# Editing a minibinder against a GCN5-related N-acetyltransferase

An arginine on a target loop, flanked by prolines and a valine, offers both a charge and a long stalk to lean against. It belongs to a bacterial GCN5-related N-acetyltransferase, approached here by a 71-residue minibinder. All structures and binding outcomes below are computed, not measured.

Target sequence: MSFSRIETERLILRTWRREDLNDFAEMNADLEVMRFFPTTLTSEESNILFDKIVGHFEEKGFGLFALETRETQEFIGFTGLSTITFQAPFSEIIELGWRIIRKYQCRGYATEAANAAKNYAFHKLGFKSLVAFTVPENVASRRVMEKIGMIRNPDEDFDHPRVPQQHPLRRHVLYRVKAS

Starting binder: MKKITFESERDREIFRQYLRVFVRKNKDKMNTDEQIEKAAEEFLALLYSAHDSGFDGVNVDTLVEALREER

Each variant is made from, and compared with, the best design so far, called the reference. Edits always refer to the binder.

## V21→Y + L44→D

Q: Binder V21 rests on target E44, and binder L44 on target R162. Would V21→Y + L44→D be worth keeping?

A: No, predicted binding declines sharply. Y21 hydrogen-bonds to target T42 and touches E44 and E45. D44 meets R162 without forming a salt bridge, while binder S49 loses its backbone hydrogen bond to target R99. Giving up leucine's nonpolar surface may be costly, but neither edit is isolated.

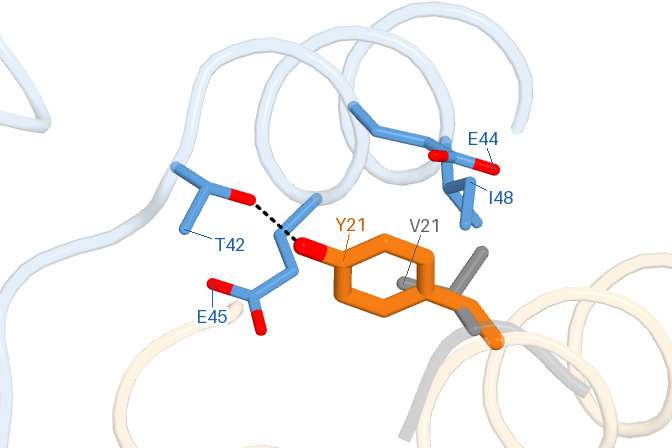
V21→Y beside target T42, E44, E45 and I48, with the old side chain gray, the new one orange and target residues blue. Only one of the repeated predictions is pictured each time, with dashes for its possible hydrogen bonds; the text goes by what most predictions agree on, which may be fewer bonds.

## L44→I + A45→E + F55→I

Q: Binder L44 touches target R162, binder A45 meets target P38 and P164, and binder F55's backbone bonds to target T85 and R162. Does L44→I + A45→E + F55→I make a stronger partner?

A: No, a far weaker one is predicted, with no reliable placement on the target. A charged glutamate may fit poorly where alanine sits against prolines.

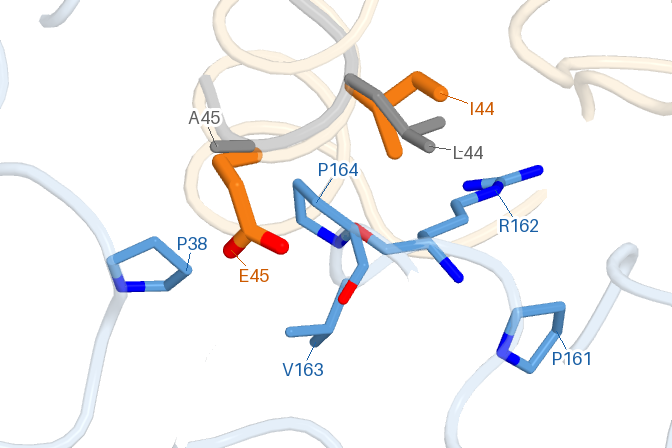
A45→E and L44→I, overlaid on the reference pose, near target P38, R162 and P164.

## L44→A + L46→H + A50→M

Q: Binder L44, L46 and A50 touch target R162, E45 and L41, respectively. Would skipping L44→A + L46→H + A50→M mean missing a better binder?

A: No, modelled binding falls steeply. H46 hydrogen-bonds to target E45 and M50 also reaches it, but A44 only grazes R162. The binder's first helix loses salt bridges to target K52 and E59, suggesting that the edits disturb its seating.

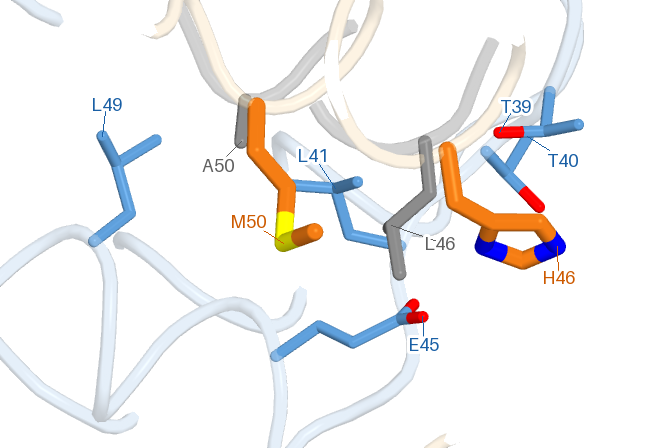
L46→H and A50→M near target T39, L41 and E45.

## E41→R + S49→G

Q: Binder E41 touches target P164, while binder S49 lies against target F37 and T39 and hydrogen-bonds to T39's backbone. Is binding gained or reduced with E41→R + S49→G?

A: Reduced, in the prediction. R41 still meets P164. G49 keeps a backbone bond to target R99 but loses the serine's other contacts, and binder A50 leaves target L41. Glycine may also loosen the helix.

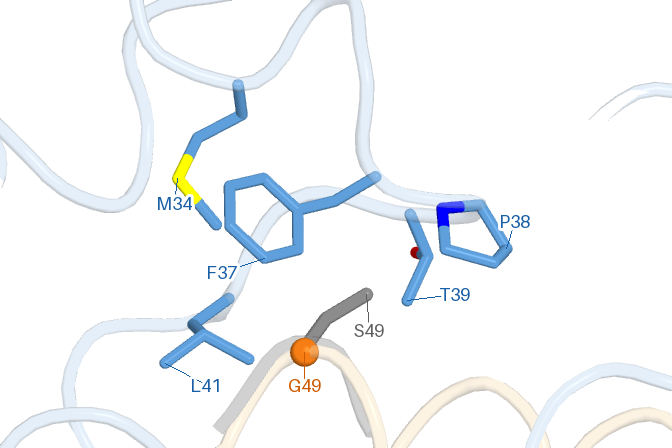
S49→G near target F37, P38, T39 and L41.

## F55→V + D56→Y

Q: Binder F55 bonds to target T85 and R162 through its backbone, and binder D56 only brushes that area. What does F55→V + D56→Y do to target engagement?

A: Stronger engagement is predicted, and this variant becomes the reference. V55 preserves the backbone bonds, Y56 settles against T85, and binder D52 gains a salt bridge to target K52. The tyrosine plausibly supplies packing that aspartate lacks, though valine may contribute.

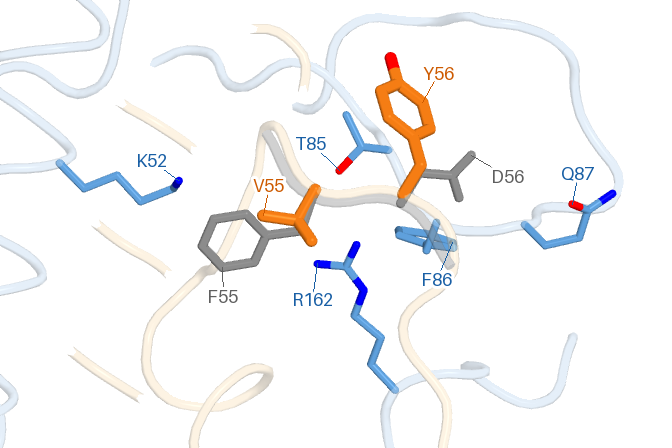
F55→V and D56→Y near target K52, T85 and R162.

## I14→N + Q17→M + Y48→R

Q: Binder I14 and Q17 share target I48. Binder Y48 nestles among target F37, P38, H160, R162 and V163, hydrogen-bonding to H172. How is binding affected by I14→N + Q17→M + Y48→R?

A: Very negatively, by prediction, and no dependable complex emerges. Likely causes include replacing a well-enclosed ring with a positive charge beside R162 and losing isoleucine's nonpolar contact.

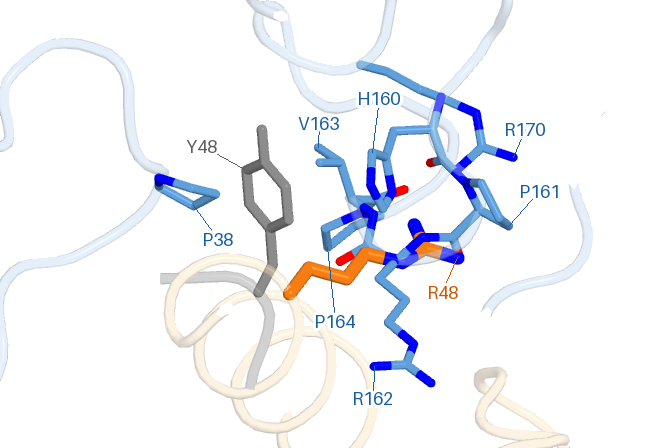
Y48→R, overlaid on the reference pose, near target P38, H160, R162 and V163.

## R10→F + D11→Y + S53→D

Q: Binder R10 forms salt bridges with target E58 and E59. Binder D11 pairs with target K52 but lies near E59's like charge, and binder S53's backbone bonds to K52. Is R10→F + D11→Y + S53→D worth adopting?

A: Yes, predicted binding improves, making this the new reference. F10 and Y11 lie against K52 and E59, F10 also covers target G55, and D53 takes over pairing with K52. Covering these side chains' carbon stalks and relieving repulsion may outweigh the lost salt bridges.

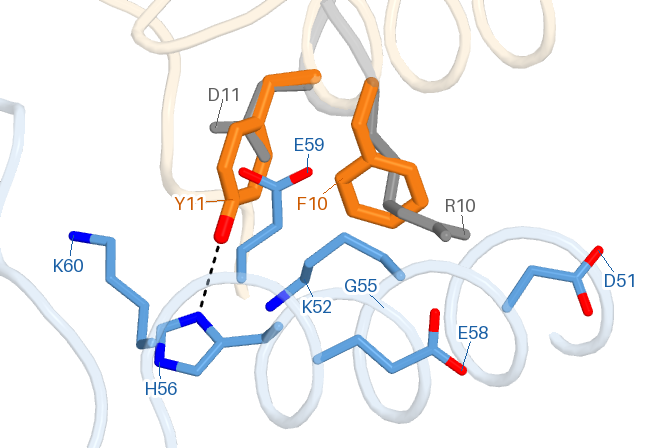
R10→F and D11→Y near target K52, G55, E58 and E59.

## Y11→F + Q17→F + S49→G

Q: Binder Y11 contacts target K52 and E59, binder Q17 meets target I48, and binder S49 bonds to target T39. Does Y11→F + Q17→F + S49→G give the target a stronger partner?

A: No, a much weaker one is expected, and its position is unresolved. Glycine again removes the serine hydroxyl, a recurring suspect, though either phenylalanine could share the blame.

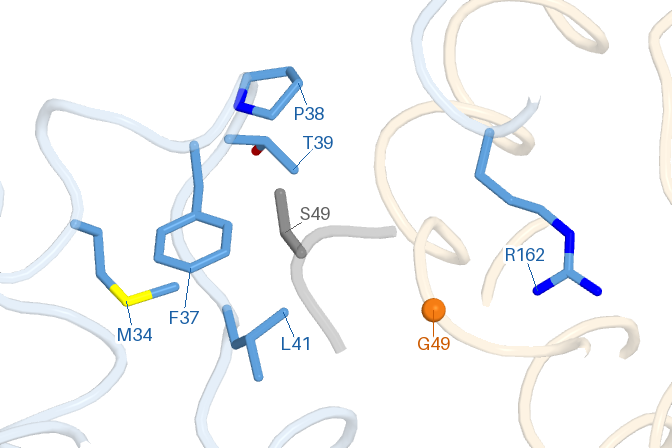
S49→G, overlaid on the reference pose, near target F37, P38 and T39.

## I14→L + E41→Q + V58→Q

Q: Binder I14 touches target I48, D51 and K52, while binder E41 and V58 meet target P164 and R162, respectively. Would omitting I14→L + E41→Q + V58→Q overlook a better binder?

A: No, computed binding drops heavily. L14 loses D51, and both glutamines only skim their partners. These modest losses suggest a shape-sensitive fit but do not fully explain the drop.

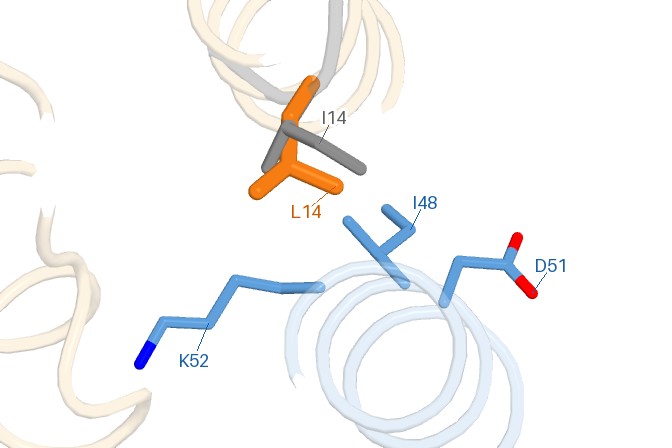
I14→L beside target I48, D51 and K52.

## F10→L + Q17→R + Y18→R

Q: Binder F10 covers target K52, G55 and E59. Binder Q17 and Y18 touch target I48, with Y18 also bonding to target L49's backbone. Is binding gained or reduced with F10→L + Q17→R + Y18→R?

A: Neither; predicted binding is about the same, so the reference stays. L10 loses K52, R17 forms a salt bridge with target D51, and R18 bonds to target E45's backbone. Both arginines retain I48. Gains and losses may cancel.

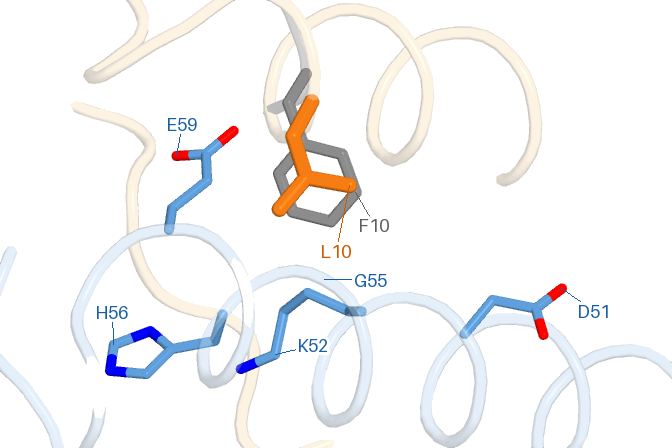
F10→L near target K52, G55 and E59.

## L44→M + S49→Q

Q: Binder L44 lies against target R162 and P164, and binder S49 bonds to target T39. What follows for engagement from L44→M + S49→Q?

A: Far weaker engagement is predicted, without a trustworthy binding position. Glutamine may be too long for the serine's short backbone contact, and methionine may not reproduce leucine's shape.

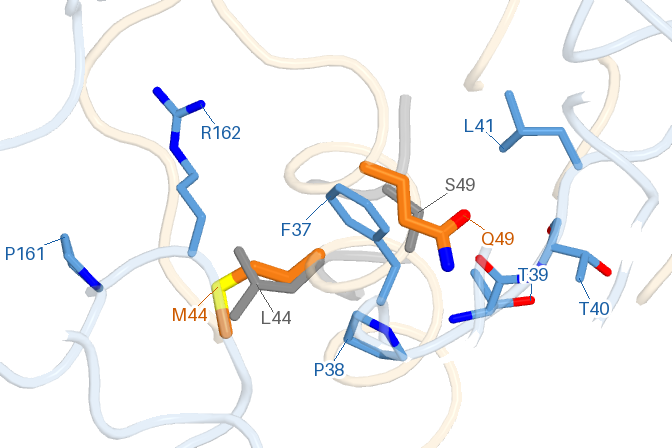
S49→Q and L44→M, overlaid on the reference pose, near target F37, T39 and R162.

## S8→V + R24→Q + E41→M

Q: Binder S8 hydrogen-bonds to target E59, binder R24 pairs with target E44, and binder E41 touches target P164. How does binding respond to S8→V + R24→Q + E41→M?

A: Very poorly in the model, which cannot settle on a complex. Valine lacks serine's hydroxyl and glutamine lacks arginine's charge, so lost polar anchors are a possible cause.

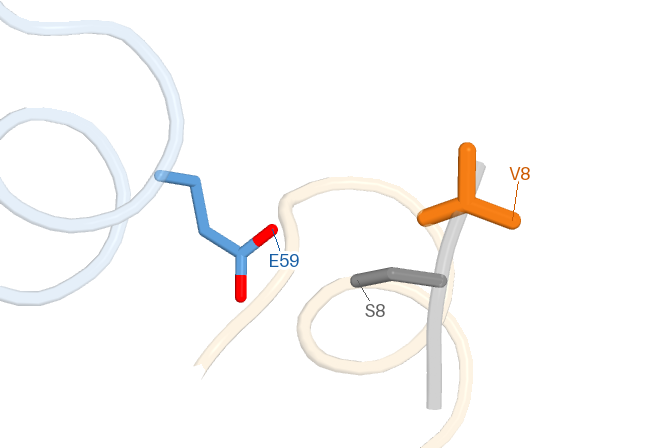
S8→V, overlaid on the reference pose, beside target E59.

## E41→V + Y56→F

Q: Binder E41 rests on target P164, and binder Y56 on target T85. Would E41→V + Y56→F merit keeping?

A: No, predicted binding declines greatly. The binder shifts, neither new residue holds a consistent contact, and binder S8 and A50 lose target E59 and L41. The contacts do not reveal which edit triggers the move.

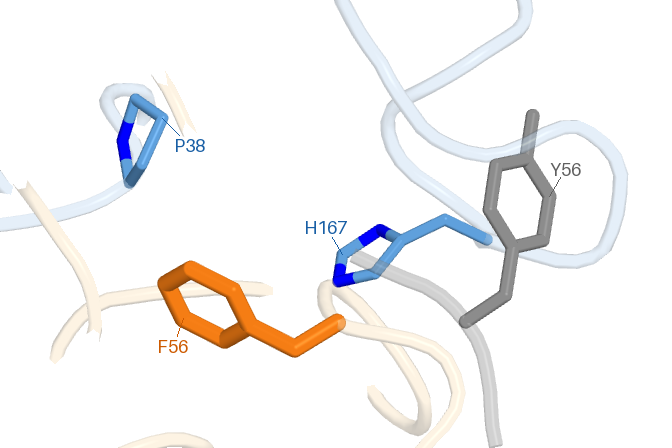
Y56→F, with the reference binder overlaid on the new pose, shown with target P38 and H167.

## Y48→N + D52→W

Q: Binder Y48 fills the niche by target F37, P38 and H160, while binder D52 only grazes target R162. Does Y48→N + D52→W yield a stronger partner?

A: No, the prediction is for a far weaker one, with no credible docking. Asparagine probably leaves the niche underfilled, and tryptophan may crowd the binder's loop.

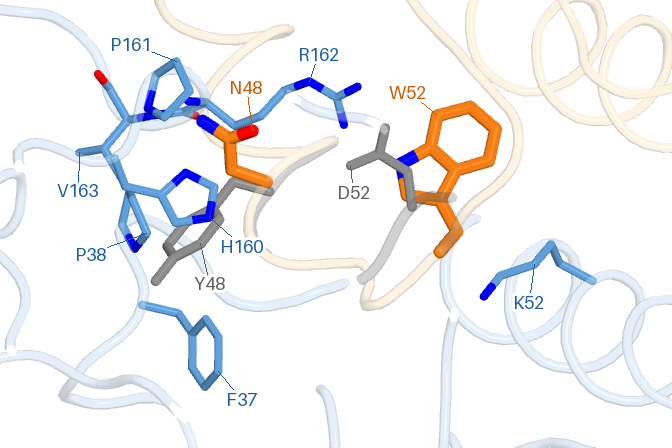
Y48→N and D52→W, overlaid on the reference pose, near target F37, K52, H160 and R162.

## D53→H + V55→F + Y56→A

Q: Binder D53 pairs with target K52, binder V55's backbone bonds to target T85 and R162, and binder Y56 touches T85. Would passing over D53→H + V55→F + Y56→A forfeit a better binder?

A: No, modelled binding declines. H53 trades the salt bridge for contact with target S82 and a hydrogen bond to E95, while binder H51 loses its bond to S82. F55 keeps the backbone bonds, but A56 hardly reaches T85. Lost charge pairing and packing probably both matter.

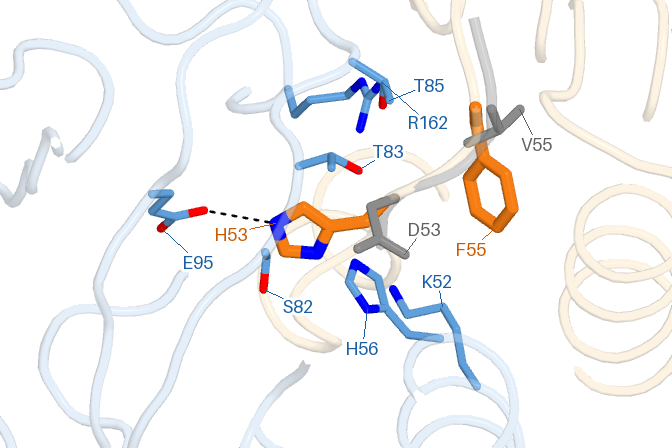
D53→H and V55→F near target K52, S82, T85, E95 and R162.

## The resulting design

The best design carries F55→V + D56→Y and R10→F + D11→Y + S53→D. It is predicted to bind better than the start, with a confidently modelled interface.

Final binder: MKKITFESEFYREIFRQYLRVFVRKNKDKMNTDEQIEKAAEEFLALLYSAHDDGVYGVNVDTLVEALREER

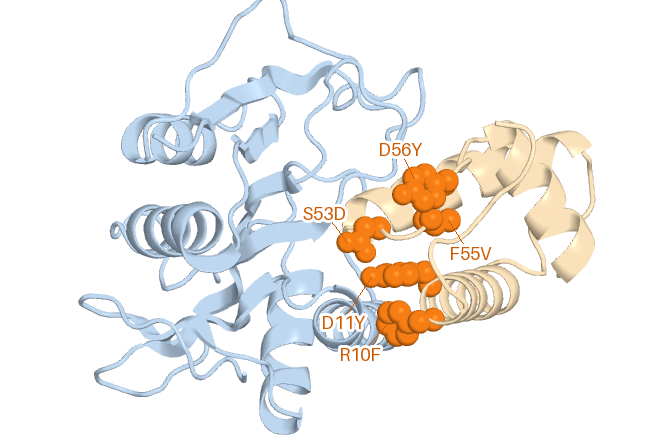
The final complex, with the target pale blue, the binder pale orange and side chains that differ from the start as orange spheres.

## What this target wants

Because every variant combines edits, preferences at single positions remain inferences.

Along the target helix bearing I48, K52 and E59, the predictions favor largely nonpolar cover: phenylalanine or perhaps leucine at binder position 10, tyrosine at 11 and isoleucine at 14. Binder positions 17 and 18 can accept arginines, at least alongside L10. Binder S8, R24 and K25 supply polar links to target E59, E44 and E45.

Around target P38, R162 and P164, the predictions favor keeping the binder's second helix intact, with E41, a branched L44, a small A45, an aromatic Y48 and S49's short hydroxyl-bearing side chain. In the following binder loop, they favor an acid at 53 for target K52, backbone hydrogen bonds from 55, and tyrosine at 56 against target T85.

The edits to avoid are replacements of binder I14, E41, L44, Y48 or S49: every variant altering any of them has weaker predicted binding, even when the swap looks conservative.